# Side-chain swaps in a minibinder for an ArsR family regulator

The target is an ArsR family transcriptional regulator from Tissierellia.

Target sequence: MIDIFKALGDENRMRLVNLLIHAELCVCEIEVMLDLNQSNISRHLKKLKDAGIISSSKDAQWIHYKISDKFINENGLLYNYLELEMQKDKILQGDLNRYMKYKNSNLNCQYIREDKDMVLEMIR

Starting minibinder sequence: MEAFNKLTPMQQFRVLMIYAAYAEAKEEGASEEAINSIKQDFDELRKDMGLSEEEMKKVLEELENQ

Computed backbone of the complex, before any changes:
């Protein structure tokens, strides 16, 4: 539990967890939604994965991240608290609004690789 | 709980998480290195929140007195 508690004590890791509660995402998608650089995001994803909060899988050419089923099953009360309380935070609401714009625009990692600035403008 | 209640919900949650890590580490007899890592997390959190050392001490004292 110590590693789970430490991992959840960071604002950017909470932003990652909030997105991943709602969607399975690649690093490039997380990068545009949070407007953080890839090395920063990769460091945080490693901490969350090492704590058992998230898992990854490879889909042809992309690595996707999601909340771990094991985490949900073993930490159900904490997971439910995160889901409910995170809806109240304005920073986290902003991140989800960008995710919804992204989803509704039929964008993907290929578009981000071709023109990241266009994607950022579209989901602002 | 006056000082604690002035924090935003996100700040309150982060304080509670790092406090829970500290409490569990003390209960388990974690190494001095592990305890110091958690203390560093408190200091980083304090700086991110824009709190002085005295203000953070007050927040933590309020939590301890629960």
């Amino acid at each position: 539990m110590i590693d789970i508690f430490k991992a959840l004590g960071d604002e950017n890791r909470m932003r990652l967890v909030n997105l991943l509660i709602h969607a399975e995402l690649c690093v490039c998608e997380i990068e545009v939604m949070l407007d953080l650089n890839q090395s920063n995001i990769s460091r945080h994803l490693k901490k969350l994965k090492d704590a058992g909060i998230i898992s990854s899988s490879k889909d042809a050419q992309w690595i996707h991240y999601k909340i771990s089923d094991k985490f949900i099953n073993e930490n159900g009360l904490l997971y439910n608290y995160l889901e409910l309380e995170m809806q109240k935070d304005k920073i986290l609401q902003g991140d989800l609004n960008r995710y919804m714009k992204y989803k509704n625009s039929n964008l993907n990692c290929q578009y981000i690789r071709e023109d990241k600035d266009m994607v950022l403008e579209m989901i602002r | 709980m006056e000082a604690f209640n002035k924090l935003t919900p996100m700040q309150q949650f982060r304080v509670l998480m790092i406090y829970a890590a500290y409490a569990e580490a003390k209960e388990e007899g974690a190494s001095e290195e592990a305890i110091n890592s958690i203390k560093q997390d408190f200091d980083e959190l304090r700086k991110d929140m824009g709190l002085s050392e005295e203000e953070m001490k007050k927040v933590l004292e309020e939590l301890e007195n629960q």

All structures and binding effects described here are predicted by computation, and none has been measured.

## Trial 1

What does glutamate in place of the binder's Asp41 do?

Result: Predicted binding is greatly reduced, and the swap is dropped. Asp41, on helix 3, forms a salt bridge with target Lys6, whereas the variant cannot be placed reliably on the target. The charge is the same, so the extra length may be at fault.

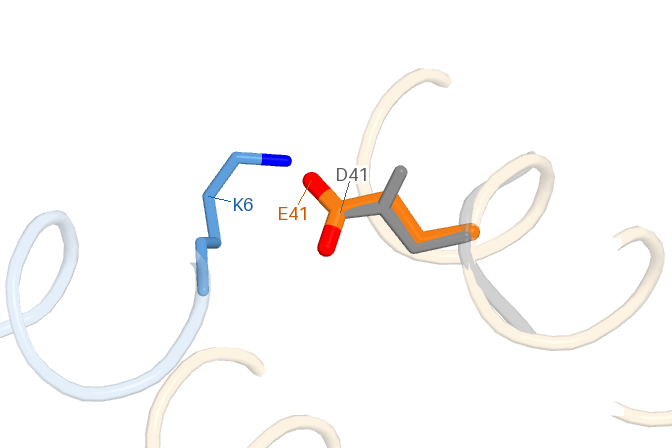
Glutamate (orange) in place of binder Asp41 (gray), laid onto the parent's pose, with target Lys6 in blue. Throughout, dashed lines are the polar contacts of just the one model drawn; the description keeps to bonds found in a majority of the models.

## Trial 2

How does the binder fare with phenylalanine in place of Met10?

Result: It is a much poorer predicted binder. Met10, on helix 2, rests against target Met14, Asp89 and Leu92, and no dependable complex emerges with phenylalanine. A rigid ring probably cannot follow the contours that a flexible chain can. Methionine stays.

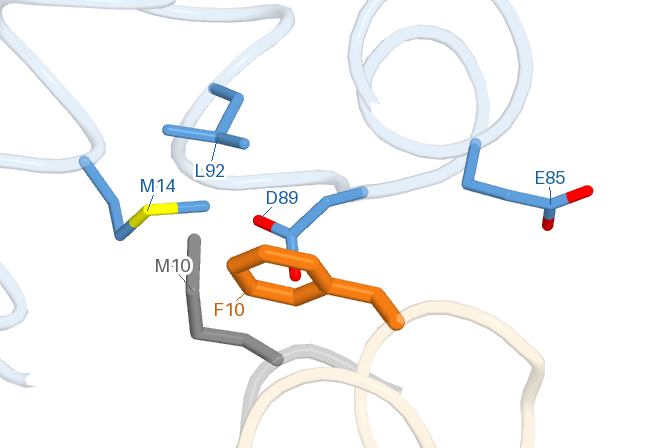
Phenylalanine in place of binder Met10, with target Met14, Glu85, Asp89 and Leu92.

## Trial 3

What follows from glycine in place of the binder's Ile38?

Result: The swap is predicted to be severely damaging and is discarded. Ile38 lies against target Lys6, while the variant has no clear binding position. Glycine removes that packing surface and may also loosen helix 3.

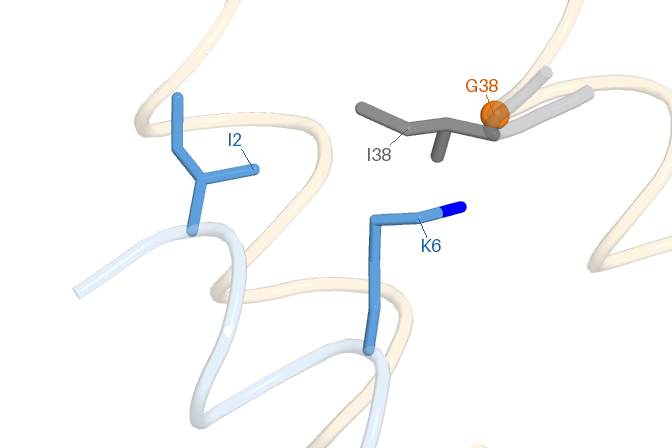
Glycine in place of binder Ile38, laid onto the parent's pose, with target Ile2 and Lys6.

## Trial 4

What is the effect of aspartate in place of the binder's Ser37?

Result: Predicted binding is improved, and this variant becomes the parent sequence on which further swaps are made. Serine's hydrogen bond from helix 3 to target Lys6 gives way to a salt bridge. Pairing the positive lysine with a full negative charge likely explains the gain.

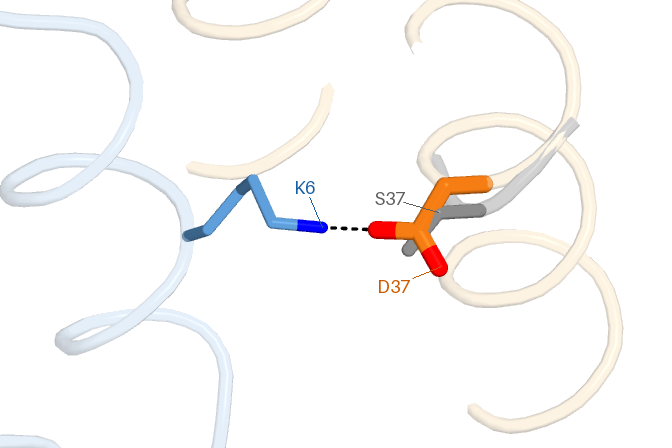
Aspartate in place of binder Ser37, with target Lys6.

## Trial 5

How does methionine in place of Ala21 affect the binder?

Result: Predicted binding is sharply reduced, so alanine remains. Ala21, on helix 2, only grazes target Ile2, Phe5 and Lys6, and the variant yields no trustworthy complex. Those light contacts may mark a gap too narrow for a long side chain.

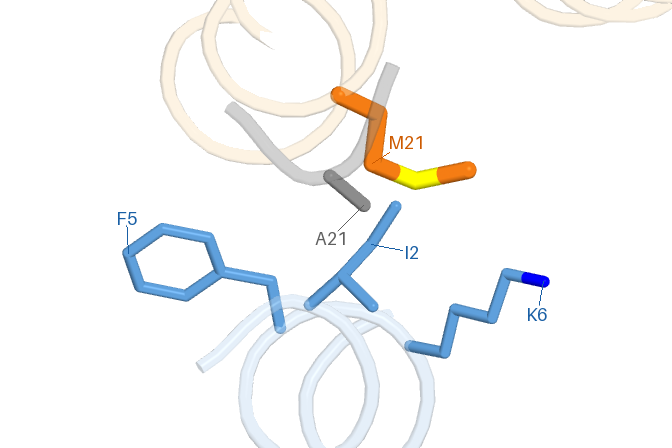
Methionine in place of binder Ala21, with target Ile2, Phe5 and Lys6.

## Trial 6

What happens with phenylalanine in place of the binder's Arg14?

Result: The variant is a far poorer predicted binder and is set aside. From helix 2, Arg14 hydrogen-bonds to the backbone of target Gly9, lies along target Gly9, Asp10 and Glu11, and forms a salt bridge with that glutamate. Phenylalanine can make neither polar interaction, which may be why its complex cannot be modelled reliably.

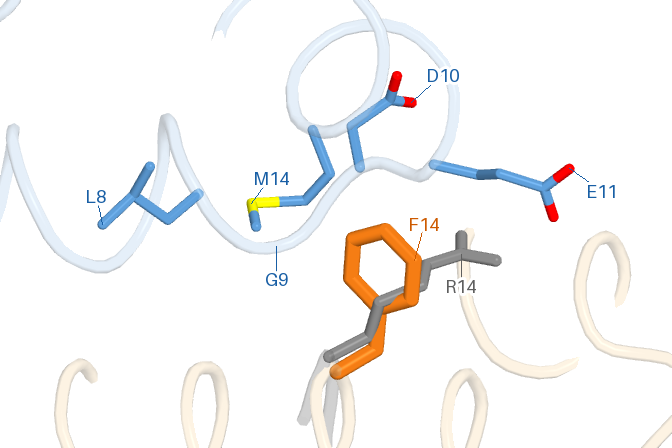
Phenylalanine in place of binder Arg14, laid onto the parent's pose, with target Gly9, Asp10 and Glu11.

## Trial 7

What does glycine in place of the binder's Leu16 do?

Result: This swap is predicted to be damaging, and leucine stays. Leu16 brushes target Tyr81, while glycine makes no lasting contact. With so little contact lost, some of the cost may come from a less stable helix 2.

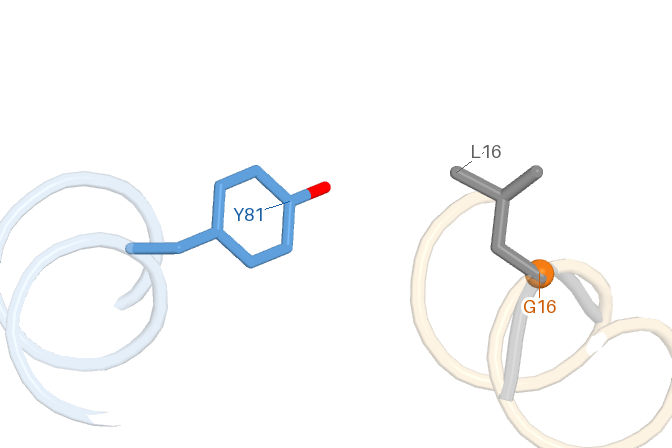
Glycine in place of binder Leu16, with target Tyr81.

## Trial 8

How does the binder respond to leucine in place of Glu24?

Result: The swap is predicted to be advantageous and joins Asp37 in the parent sequence. Both side chains reach from helix 2 to target Met1 and Ile2. These partners are nonpolar, so they probably suit a hydrocarbon better than a carboxylate, which prefers water.

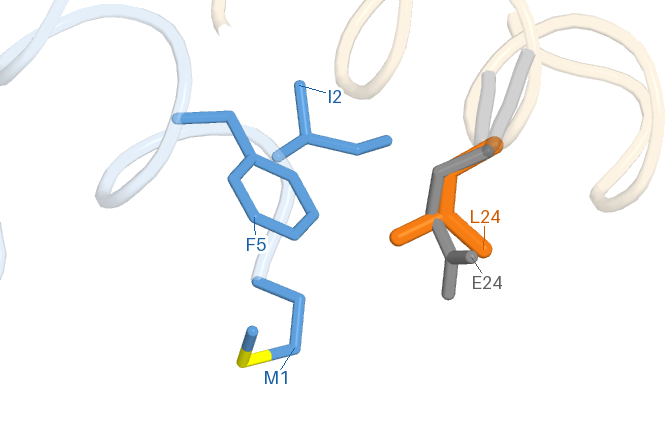
Leucine in place of binder Glu24, with target Met1, Ile2 and Phe5.

## Trial 9

What comes of isoleucine in place of the binder's Pro9?

Result: Predicted binding is essentially unchanged, and proline is retained. Pro9, on helix 2, has no consistent partner, whereas isoleucine touches target Lys88. Binder Met10 gains contact with target Glu11 and a backbone hydrogen bond to target Asp89. Binder Asp48 no longer sits near the like charge of target Glu11, but binder Asp41 loses its salt bridge to target Lys6. These changes may offset one another.

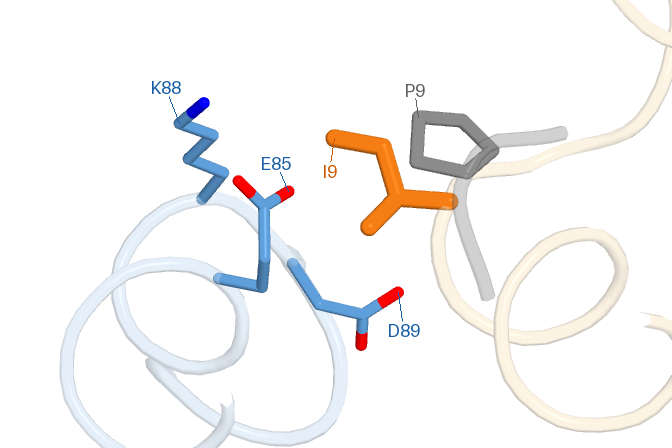
Isoleucine in place of binder Pro9, with target Glu85, Lys88 and Asp89.

## Trial 10

How does phenylalanine in place of the binder's Leu24 compare?

Result: It is predicted to be tolerated without gain, so leucine stays. The ring keeps target Met1 and trades target Ile2 for Phe5, while binder Ala21 and Ala25 pick up target Phe5 and Ile2, respectively. Either nonpolar side chain seems to satisfy this patch.

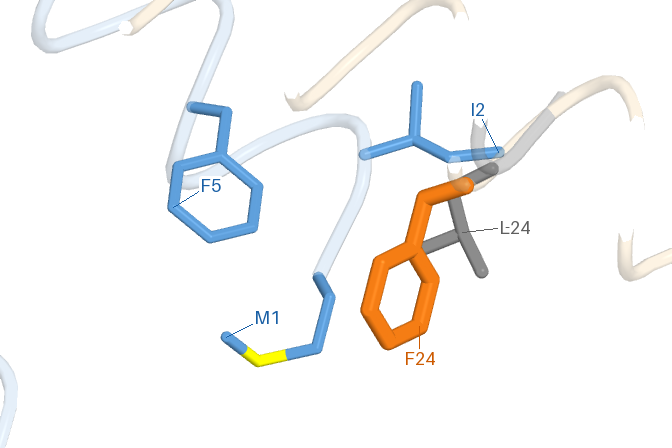
Phenylalanine in place of binder Leu24, with target Met1, Ile2 and Phe5.

## Trial 11

What is the effect of leucine in place of the binder's Ala21?

Result: This is a much poorer predicted binder, and the parent sequence stands. Alanine fits lightly beside target Ile2, Phe5 and Lys6, but leucine leaves the binder without a convincing placement. Branched leucine fares like unbranched methionine, which points to size as the problem.

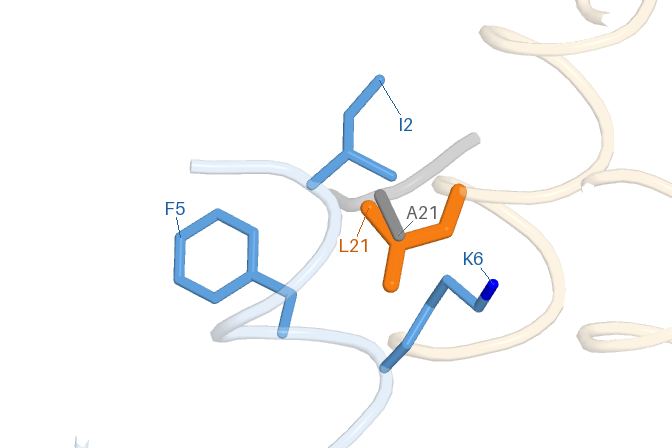
Leucine in place of binder Ala21, with target Ile2, Phe5 and Lys6.

## Trial 12

What happens with leucine in place of the binder's Phe13?

Result: Predicted binding is greatly improved, and Leu13 enters the parent sequence. This helix 2 position keeps target Met14 and Tyr81 and exchanges target Leu82 for Glu85. Binder Pro9 now meets target Lys88 and Asp89, and binder Met10 reaches target Glu11, although binder Asp41 loses its salt bridge to target Lys6. The smaller side chain may let the beginning of the helix settle closer to the target.

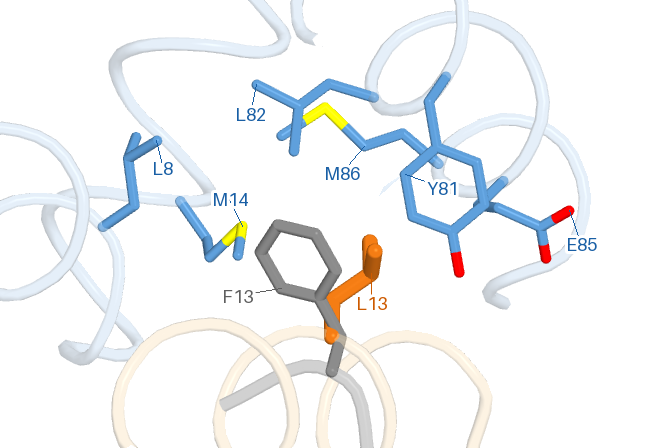
Leucine in place of binder Phe13, with target Met14, Tyr81, Leu82 and Glu85.

## Trial 13

How does the binder fare with leucine in place of Met10?

Result: Predicted binding is about the same, and methionine is kept. Leucine preserves the packing against target Glu11, Met14, Asp89, Ile91 and Leu92 and the backbone hydrogen bond to Asp89, though binder Arg14 loses touch with target Met14. An aliphatic chain of similar size appears to serve equally well.

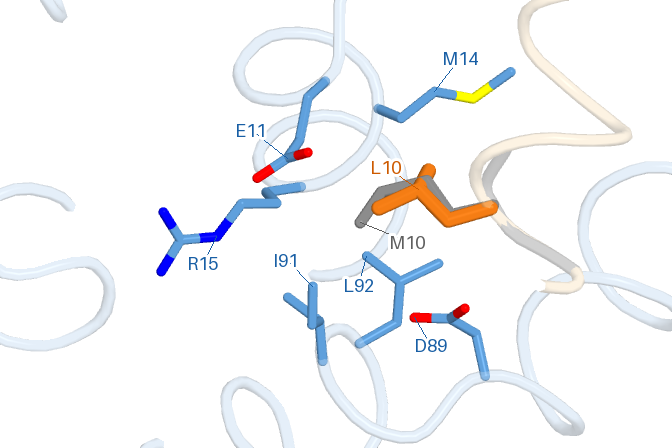
Leucine in place of binder Met10, with target Glu11, Met14, Asp89, Ile91 and Leu92.

## Trial 14

What does alanine in place of the binder's Met17 do?

Result: The swap is predicted to be tolerated, with no gain, and is not adopted. Met17, on helix 2, contacts target Phe5, Leu8 and Leu78, of which alanine retains only Leu8. Other residues may compensate, since binder Leu13 gains target Leu82 and binder Leu24 gains target Phe5.

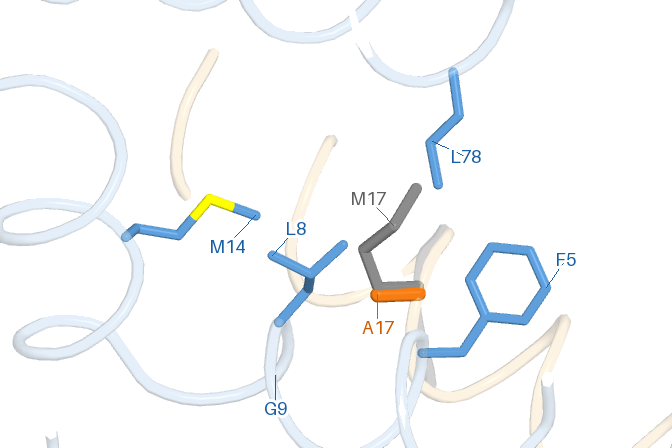
Alanine in place of binder Met17, with target Phe5, Leu8 and Leu78.

## Trial 15

With Leu13 now in the binder, what follows from isoleucine in place of Pro9?

Result: Once again predicted binding is roughly unchanged, and proline stays. Proline already touches target Lys88 and Asp89, so isoleucine adds no partner. Binder Met10 loses packing against target Asp89 and Ile91, and binder Arg14 against target Met14, at no evident cost.

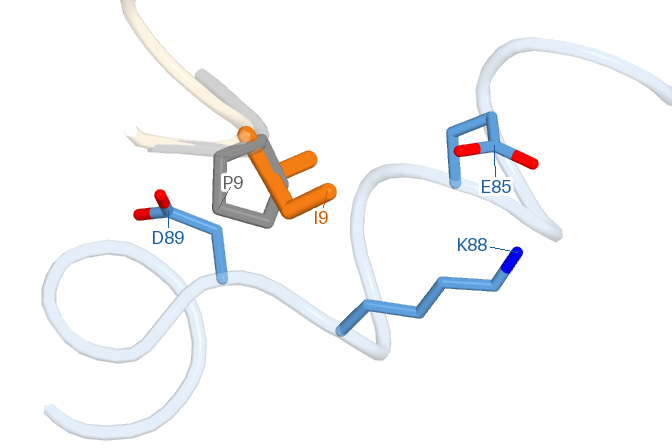
Isoleucine in place of binder Pro9, with target Glu85, Lys88 and Asp89.

## Trial 16

How does histidine in place of Met10 affect the binder?

Result: The swap is predicted to be highly damaging and is dropped. Histidine keeps the backbone hydrogen bond to target Asp89, adds another hydrogen bond to it and still touches target Leu92. However, it gives up target Glu11, Met14 and Ile91, and binder Arg14 also loses target Met14. The new bond apparently cannot repay the lost packing.

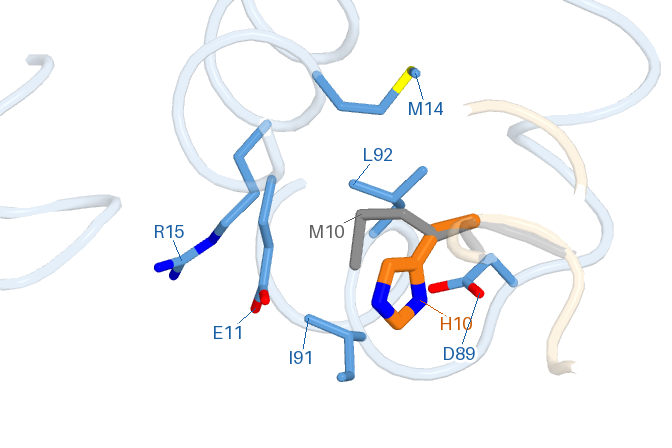
Histidine in place of binder Met10, with target Glu11, Met14, Asp89, Ile91 and Leu92.

## Trial 17

What comes of tyrosine in place of the binder's Met10?

Result: Predicted binding is strongly reduced, so methionine remains. Tyrosine hydrogen-bonds to the backbone of target Glu11 but loses target Ile91 and the backbone bond to target Asp89. Binder Pro9 leaves target Lys88 and Asp89, and binder Arg14 loses its hydrogen bond to target Gly9. Target Lys6 gains packing from binder Ile18 and a salt bridge from binder Asp41, while binder Asp48 nears the like charge of target Asp10. Such widespread changes suggest that the ring shifts the whole binder.

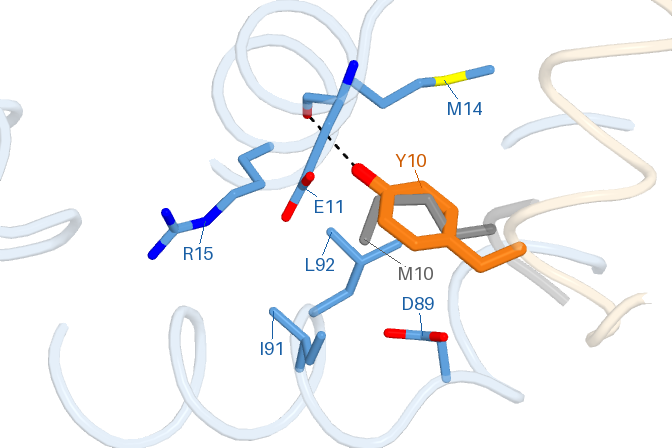
Tyrosine in place of binder Met10, with target Glu11, Met14, Asp89, Ile91 and Leu92.

## Trial 18

What is the effect of proline in place of the binder's Asp41?

Result: The variant is a poorer predicted binder and is not kept. In this parent sequence Asp41 only skims target Lys6, and proline has no persistent contact. Proline lacks a backbone amide hydrogen, so it may distort helix 3 near binder Asp37 and Ile38.

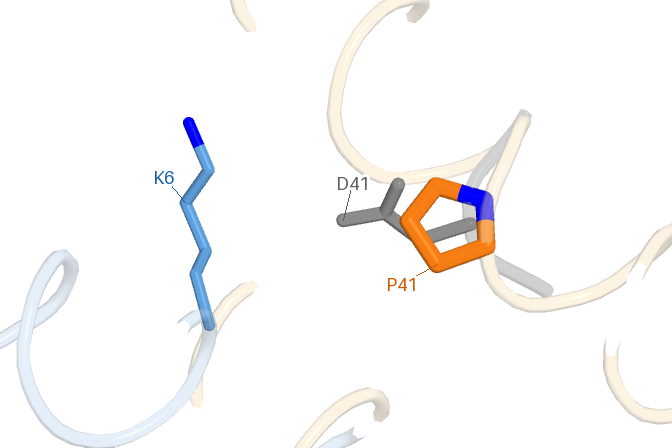
Proline in place of binder Asp41, with target Lys6.

## The final design and what the target wants

The best design carries leucine in place of Phe13, leucine in place of Glu24 and aspartate in place of Ser37. It is a far better predicted binder than the start, and its interface is modelled with confidence.

Final sequence: MEAFNKLTPMQQLRVLMIYAAYALAKEEGASEEAINDIKQDFDELRKDMGLSEEEMKKVLEELENQ

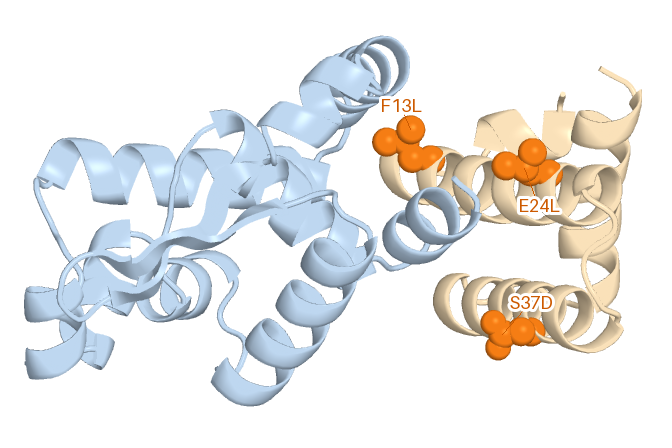
The final complex, with the target pale blue, the binder pale orange and the side chains that differ from the start as orange spheres.

The predictions favor a largely aliphatic face on binder helix 2. Methionine or leucine suits position 10, against target Met14, Ile91 and Leu92. Leucine is much preferred to phenylalanine at 13, beside target Met14 and Tyr81, while either serves at 24, near target Met1. Position 21 favors little alanine, whereas 9 accepts isoleucine and 17 accepts alanine.

The favored polar contacts pair opposite charges: binder Arg14 with target Glu11, supported by a hydrogen bond to the target Gly9 backbone, and binder Asp37 with target Lys6, against which binder Ile38 also rests.

The predictions argue against rings at binder positions 10 and 14, bulk at 21, glycine at 16 or 38, and glutamate or proline in place of Asp41.